# A nanobody against the epsilon subunit of ATP synthase

A glutamate lies among the largely hydrophobic strands of this site, offering a hydrogen-bonding partner on a surface otherwise suited to packing. It belongs to the F0F1 ATP synthase subunit epsilon from Entomoplasmataceae.

Target sequence: MGLKLRIVTPNGRFINDKVVDIVNIQSIDGDMGILEHSIPIVTALKIGVVTFREKDVTTYVHVHRGIMETDGELCTIITERLYLVDANKQRLETPHHLS

Starting nanobody: DVQLVESGGGLVQAGGSLRVSCAASGRTFSIIRMGWFRQAPGKEREFVAAIYWSVGFTYYADSVKGRFTISRDSAKNTVYLQMNSLKPEDTAVYYCAANTKFSPDLPIRPEDYDYWGQGTQVTVSS

The two are predicted to dock like this:
Amino acid sequence: MGLKLRIVTPNGRFINDKVVDIVNIQSIDGDMGILEHSIPIVTALKIGVVTFREKDVTTYVHVHRGIMETDGELCTIITERLYLVDANKQRLETPHHLS
Amino acid sequence: DVQLVESGGGLVQAGGSLRVSCAASGRTFSIIRMGWFRQAPGKEREFVAAIYWSVGFTYYADSVKGRFTISRDSAKNTVYLQMNSLKPEDTAVYYCAANTKFSPDLPIRPEDYDYWGQGTQVTVSS
Repeated sequence: MGLKLRIVTPNGRFINDKVVDIVNIQSIDGDMGILEHSIPIVTALKIGVVTFREKDVTTYVHVHRGIMETDGELCTIITERLYLVDANKQRLETPHHLS
Repeated sequence: DVQLVESGGGLVQAGGSLRVSCAASGRTFSIIRMGWFRQAPGKEREFVAAIYWSVGFTYYADSVKGRFTISRDSAKNTVYLQMNSLKPEDTAVYYCAANTKFSPDLPIRPEDYDYWGQGTQVTVSS
């Protein structure tokens, strides 16, 4: 139940098919919220913050250039590099993968 | 169906430049991304570069970054690979590939591309 999120870098899958309620991206075509059962979309990411929410927990990920693809069941973000930030965009320690 | 035809291969001296082209025909509106792969004799097919058709996002293998540029001309349904500062190790058959399905991973895997050209030979002499 819910949208699956995959975030991939050259170093591997930072997030591997985590079930989330919504993924918010900053796209060259405008800001978007991706939900389960959305129409298929391919768009390029701006350098900026991607967020996702699981229940009451929101995670903020700063991403470099990248792309988002979704078929409405899996949202895949591919980026050259990333790091975690807090709600004030202050950088946090970033593990190799996030469970 | 999508058909891909490469052209522009040839013999060039080390340090030189060459541009290869890949013309796409058929259901080209279905293309999500196009890529270049290469294969030297006795080696596995190796990713070179990819471009996402609709948005122009590009991705390169580390071995070619800064030397190769992938681009597209959507009016001609053609993808180009500009290869500069060529080295003997760039010698290979260069294959154009297209993917018309969503891919769940980096654009580097040959198995994620569903259409392929016949290849064009690039030979770099020392």

All structures and outcomes here were computed with a structural model and remain unverified by experiment. Residues are numbered sequentially along each chain, not by an antibody scheme.

At the start, that glutamate, the target's Glu69, formed a salt bridge with the nanobody's Arg33 in CDR1 and hydrogen bonds with Tyr52 in CDR2 and the backbone of Ser103 in CDR3. All mutations were made in the nanobody, and each mutant was compared with the parent sequence, meaning the best design up to that point.

## The loops around Glu69

The mutant combining Tyr52Val and Phe57Tyr in CDR2 ranked far worse and was dropped. Tyr52 had packed against the target's Ile67 and Glu69, and Phe57 against its Arg65, Gly66 and Ile67. Valine gave up both ring and hydroxyl, while tyrosine added a hydroxyl at 57. No reliable pose emerged, and either change could have been responsible.

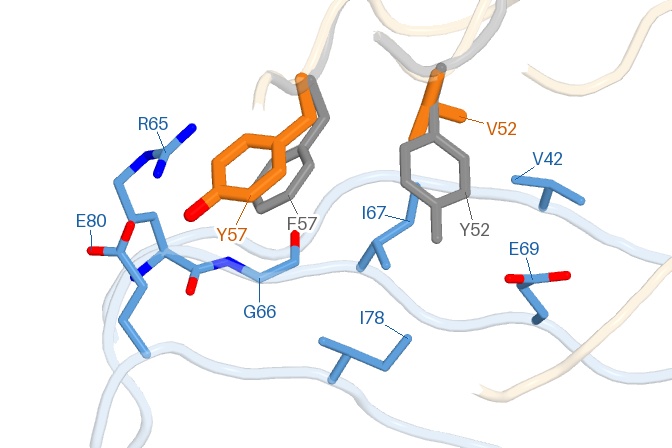
Tyr52Val and Phe57Tyr overlaid on the parent's pose near Arg65, Ile67 and Glu69, with old side chains gray, new ones orange and target residues blue. The close-ups each come from a single predicted structure, whose polar contacts are dashed; the description keeps to bonds found in a majority of the models.

Ser103Met, in CDR3, left the modelled interface essentially unchanged and was not kept. Serine had bonded to the target's Glu69 through its backbone, whereas methionine only grazed that residue. The longer side chain apparently found nothing to pack against.

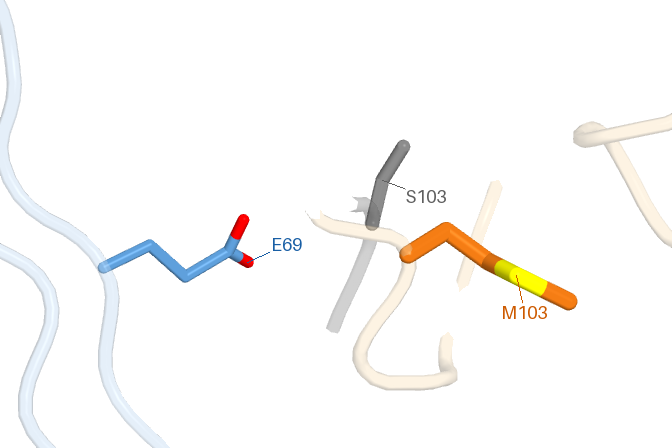
Ser103Met beside the target's Glu69.

With Phe57Trp, Phe102Leu and Ser103Arg together, the modelled interface deteriorated sharply. The mutations enlarged the ring at 57, added a charge at 103 and removed the CDR3 ring that had covered the target's Pro40, Val42, Glu69 and Thr70. Arginine might seem a natural partner for Glu69, but the complex could not be modelled convincingly, and the parent stood.

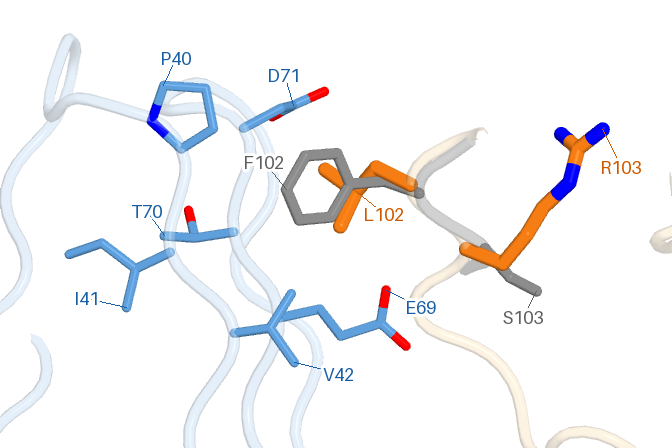
Phe102Leu and Ser103Arg overlaid on the parent's pose near Pro40, Val42, Glu69 and Thr70.

Tyr52Ile alone ranked far worse, yielded no dependable pose and was discarded. Isoleucine is hydrophobic, but it is shorter than tyrosine and its side chain cannot hydrogen-bond. This suggested that the target's Ile67 and Glu69 called for the reach of a ring, a polar group, or both.

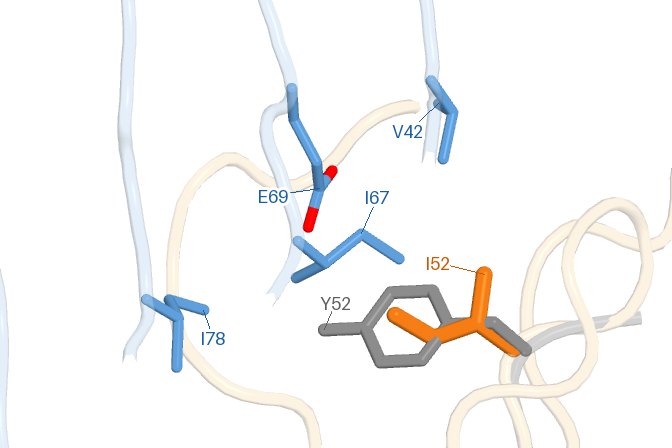
Tyr52Ile overlaid on the parent's pose near Val42, Ile67, Glu69 and Ile78.

## CDR2 and the surface around Ile78

Tyr59Trp improved the modelled interface greatly and became the parent sequence. At this CDR2 position, tyrosine had only brushed the target's Pro10, but tryptophan packed against Pro10, Ile78, Thr79 and Glu80. The broader ring probably covered surface that tyrosine had left exposed. The nanobody's Pro104 also gained packing against the target's Arg6 and Leu74, although Tyr52 lost its hydrogen bond to Glu69.

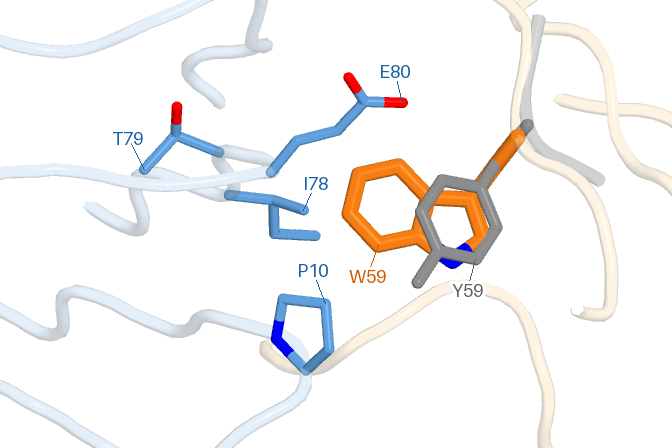
Tyr59Trp with the target's Pro10, Ile78, Thr79 and Glu80.

Tyr52Trp ranked level with the new parent and was not adopted. Tyrosine now packed only on the target's Ile67, while tryptophan also reached Ile78 and restored a hydrogen bond to Glu69. The nanobody's Leu106 lost its own contact with Ile78, which may have offset the gain.

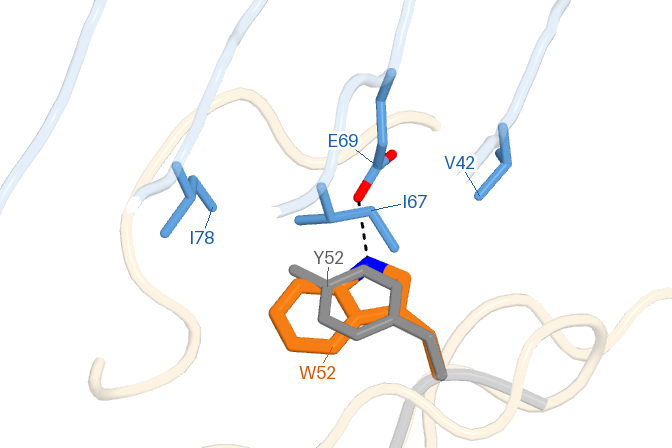
Tyr52Trp among the target's Val42, Ile67, Glu69 and Ile78.

## The rings of CDR2 and the flanks of the site

Combining Trp59Tyr, Phe102Pro and Asp105Ile made the modelled interface deteriorate severely. The mutant undid the enlargement at 59, put proline where Phe102 had lain on the target's Glu69, Thr70 and Asp71, and removed the charge that paired CDR3's Asp105 with the target's Arg13. It had no credible pose and was abandoned.

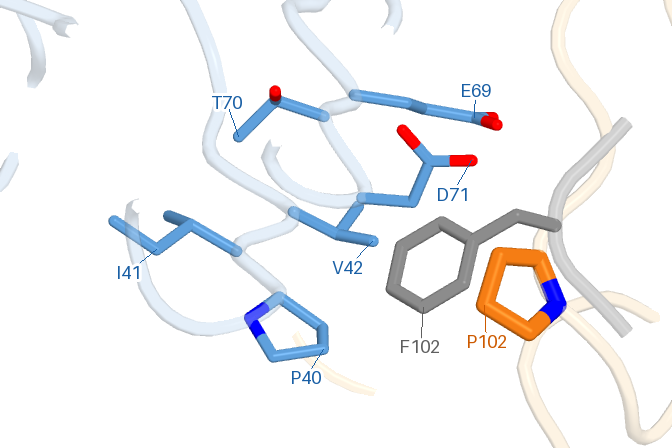
Phe102Pro with the target's Pro40, Val42, Glu69, Thr70 and Asp71.

A mutant carrying Tyr52Gly, Phe57Leu and Asp105Glu also ranked far worse and was rejected. Glutamate preserved the charge facing the target's Arg13, but both CDR2 rings on its Ile67 were gone. That loss was a plausible cause, though no trustworthy pose was available to confirm it.

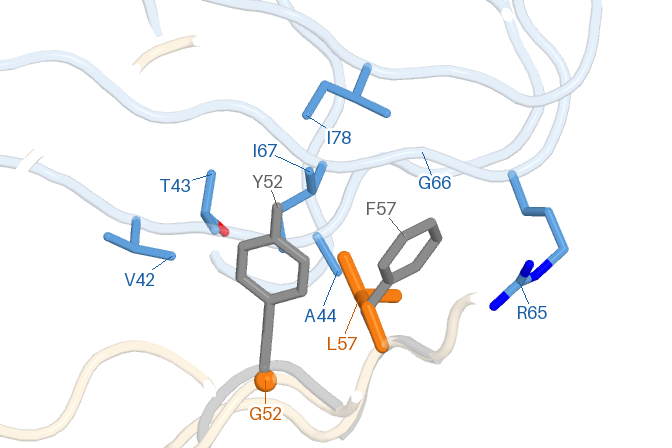
Phe57Leu and Tyr52Gly overlaid on the parent's pose near Arg65, Gly66, Ile67 and Ile78.

Ser54Ala, Phe57Ser and Leu106Ile together ranked far below the parent, which was retained. Ser54, in CDR2, had scarcely met the target's Val42, while Leu106, in CDR3, had packed on its Val8, Thr9 and Ile78. The most drastic change was at 57, where serine could hardly replace a ring lying across the target's Gly66. The pose became uncertain, and the three effects could not be separated.

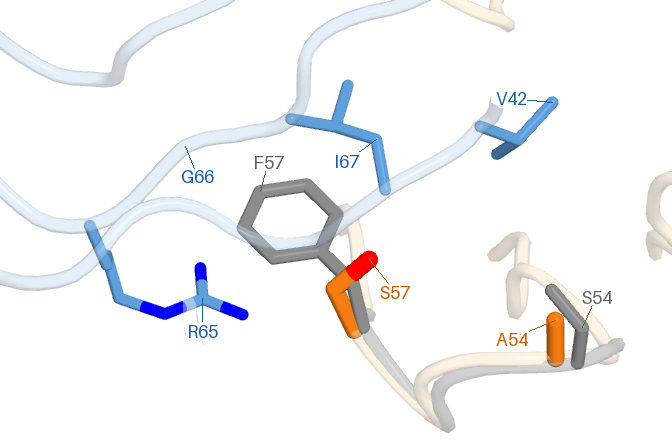
Phe57Ser and Ser54Ala overlaid on the parent's pose near Val42, Arg65, Gly66 and Ile67.

Ile32Leu, in CDR1, made no appreciable difference to the ranking and was set aside. Isoleucine had made glancing contact with the target's Val42 and Glu69, and leucine kept only the latter. The nanobody's Val55 lost packing on the target's Ile28 and Ala44, so these peripheral contacts appeared to matter little.

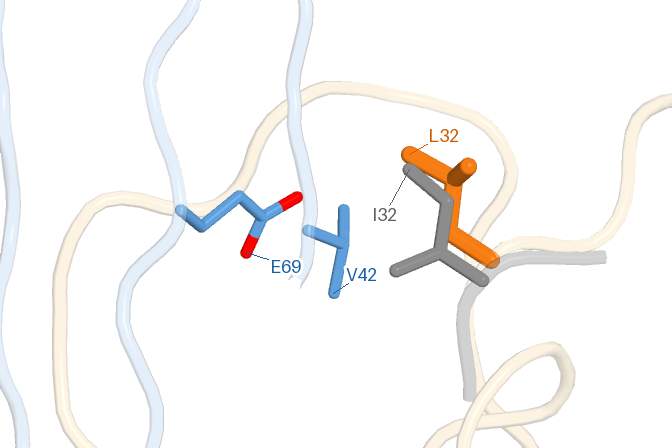
Ile32Leu near the target's Val42 and Glu69.

When Tyr52Ser was paired with Leu106Ser, the modelled interface deteriorated badly, and neither was kept. Small polar side chains replaced the ring on the target's Ile67 and the leucine on its Val8, Thr9 and Ile78. No convincing pose was found, presumably because too much hydrophobic packing had been removed.

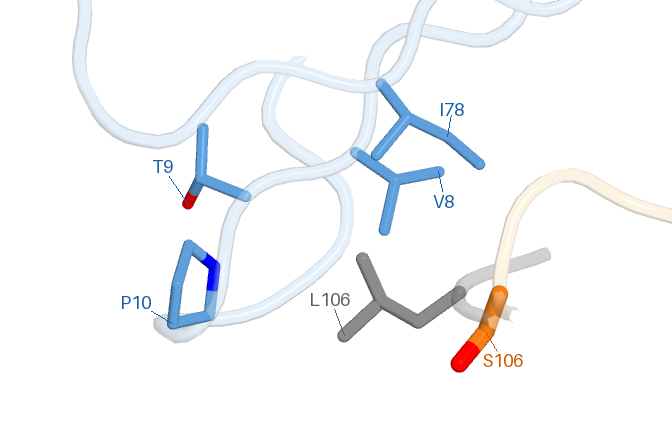
Leu106Ser overlaid on the parent's pose near Val8, Thr9, Pro10 and Ile78.

The mutant with Tyr52Ile, Ser54Leu and Ser103His ranked far worse and was likewise discarded without a reliable pose. The two serines had made only slight contact with the target's Val42 and Glu69, respectively. Tyr52Ile had already been damaging alone in the starting design, so losing the ring on Ile67 may have been enough.

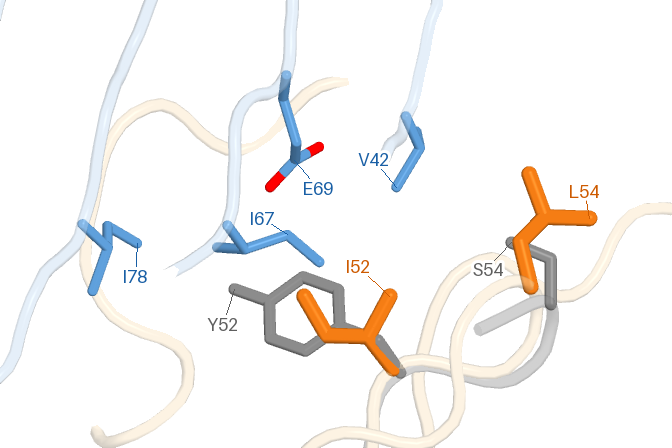
Tyr52Ile and Ser54Leu overlaid on the parent's pose near Val42, Ile67, Glu69 and Ile78.

Ser54Ile, Trp59Val and Asp105Trp jointly caused a steep deterioration of the modelled interface, leaving the parent in place. Valine was probably too small to span the target's Pro10 and Ile78, and tryptophan at 105 could not form the salt bridge to its Arg13. Added bulk at 54 did not compensate, and the model settled on no clear pose.

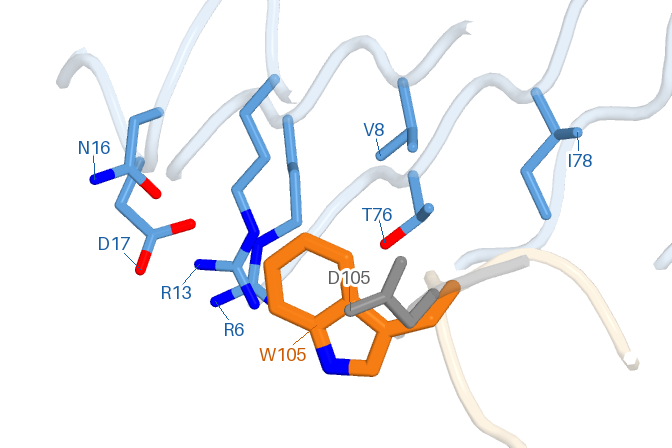
Asp105Trp overlaid on the parent's pose near Arg6, Val8, Arg13 and Ile78.

## Glu69 and the CDR3 backbone

Tyr52Trp together with Ser103Ala ranked better, and both were carried into a new parent sequence. Tryptophan again added packing on the target's Ile78 to that on Ile67 and hydrogen-bonded to Glu69. Ala103 made a backbone hydrogen bond to Glu69, which serine had by then only skimmed. The nanobody's Val55 lost packing on Ala44, as did its Pro104 on Arg6 and Leu74. Since Tyr52Trp alone had been neutral in the same parent, the gain seemed to require alanine, perhaps through its effect on the loop's shape.

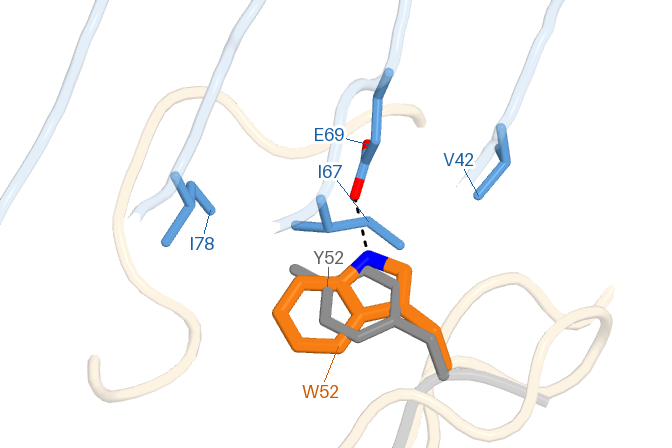
Tyr52Trp with the target's Val42, Ile67, Glu69 and Ile78.

Arg33Thr with Phe57Asp ranked far worse and was not pursued. Arg33 by now made only marginal contact with the target's Glu69, whereas Phe57 still packed on its Arg65, Gly66 and Ile67. Aspartate could in principle pair with Arg65, but it would put a charge on a surface that had held a ring. No dependable pose remained to show which mutation mattered.

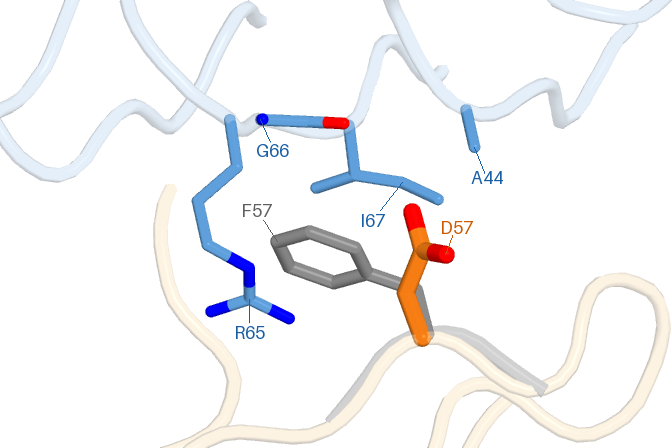
Phe57Asp overlaid on the parent's pose near Ala44, Arg65, Gly66 and Ile67.

The modelled interface held steady with Phe102Val and Pro104Gln, so the parent was kept. Phenylalanine had covered the target's Pro40, Val42, Glu69, Thr70 and Asp71, while valine reached only Glu69. Glutamine kept proline's backbone hydrogen bond to the target's Arg6, added one to Glu69, bonded to the backbone of Leu74 and packed on Leu74 and Thr76. The nanobody's Ala103 lost its bond to Glu69, and its Val55 regained Ala44. Gains at 104 may have balanced losses at 102.

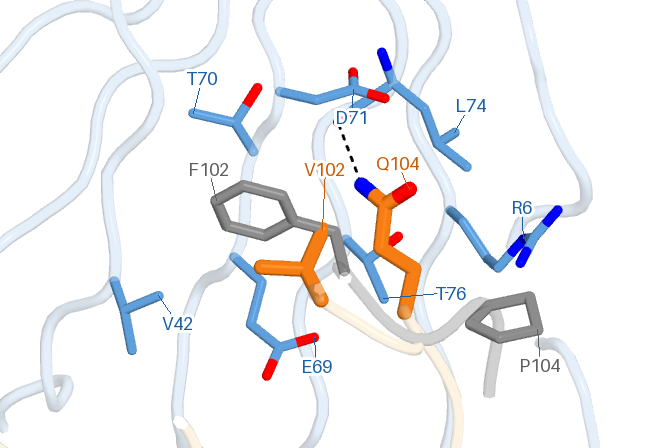
Pro104Gln and Phe102Val with the target's Arg6, Glu69, Leu74 and Thr76.

With Thr58Glu, Phe102Met and Leu106Tyr, the modelled interface deteriorated drastically, and the mutant was dropped. Thr58, in CDR2, had bonded to the target's Arg65 through its backbone, an interaction that needs no charged side chain. Methionine removed the ring at 102, and tyrosine may have crowded the target's Val8 and Thr9, where leucine had fitted. Without a credible pose, the cause stayed open.

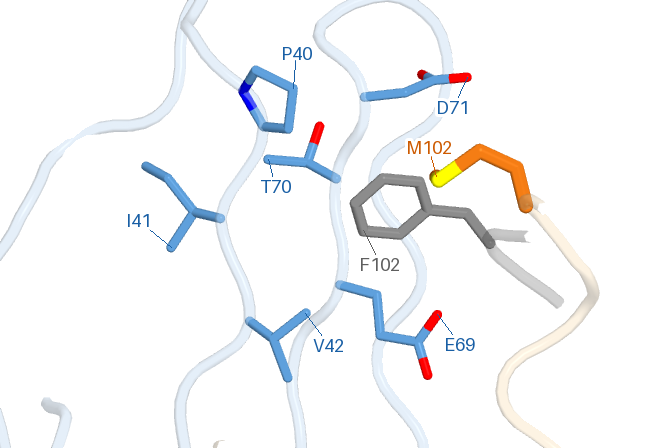
Phe102Met overlaid on the parent's pose near Pro40, Val42, Glu69 and Asp71.

Ser54Lys, Pro104Ala and Arg109Asn together improved the modelled interface and became the parent sequence. Ala104 kept the backbone hydrogen bond to the target's Arg6, added one to Glu69 and packed on Thr76. Unlike proline, alanine has a backbone NH to donate, which probably explains why it, like glutamine, could bond to Glu69. The nanobody's Ala103 lost its bond to Glu69, while its Val55 gained packing on Val42, Ala44 and Ile67. Lys54 gave up serine's faint contact with Val42, and neither residue at CDR3 position 109 touched the target steadily. No mutation could be credited individually.

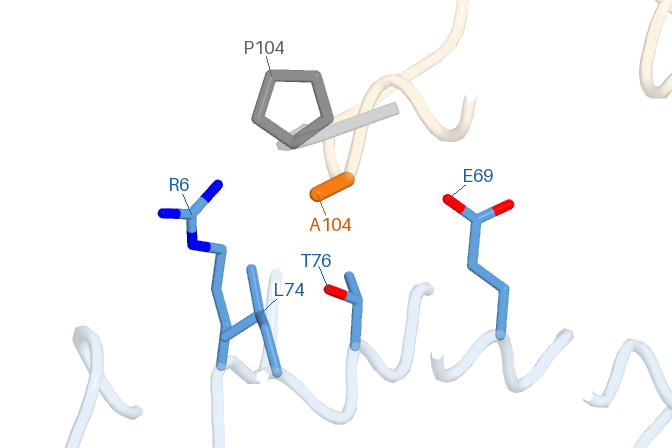
Pro104Ala with the target's Arg6, Glu69, Leu74 and Thr76.

## The interface as a whole

This mutant was the best design overall. It carried Tyr52Trp, Ser54Lys, Tyr59Trp, Ser103Ala, Pro104Ala and Arg109Asn, ranked far better than the start and had a confidently predicted interface.

Final nanobody: DVQLVESGGGLVQAGGSLRVSCAASGRTFSIIRMGWFRQAPGKEREFVAAIWWKVGFTWYADSVKGRFTISRDSAKNTVYLQMNSLKPEDTAVYYCAANTKFAADLPINPEDYDYWGQGTQVTVSS

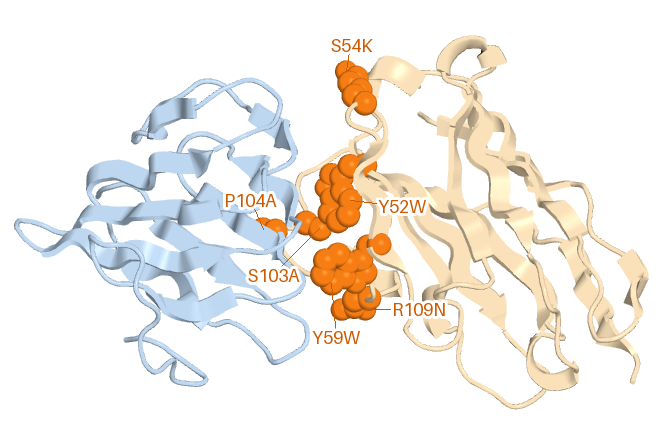
The final complex, with the target pale blue, the nanobody pale orange and side chains that differ from the start shown as orange spheres.

The predictions favored an aromatic CDR2. Tryptophan at 59, spanning the target's Pro10 and Ile78 to Glu80, gave the clearest single gain. Position 52 suited a ring with a hydrogen-bond donor, tyrosine or tryptophan, facing Ile67 and Glu69. Phe57 lay along the target's Arg65 to Ile67, supported by Val55 and the backbone of Thr58.

In CDR3, the predictions favored alanines at 103 and 104, with the backbone of 104 bonding to the target's Arg6 and Glu69. Around them, Phe102 covered the target's Pro40, Val42 and Glu69 to Asp71, Asp105 paired with its Arg13, and Leu106 packed on its Val8 and Thr9. The ring at 102 was dispensable in one mutant, alongside Gln104.

The predictions argued most directly against small or aliphatic residues at 52 and against shrinking Trp59. Every mutant that altered Phe57, Asp105 or Leu106 also ranked far worse, but always with other mutations present, so keeping those residues is prudent rather than proven necessary.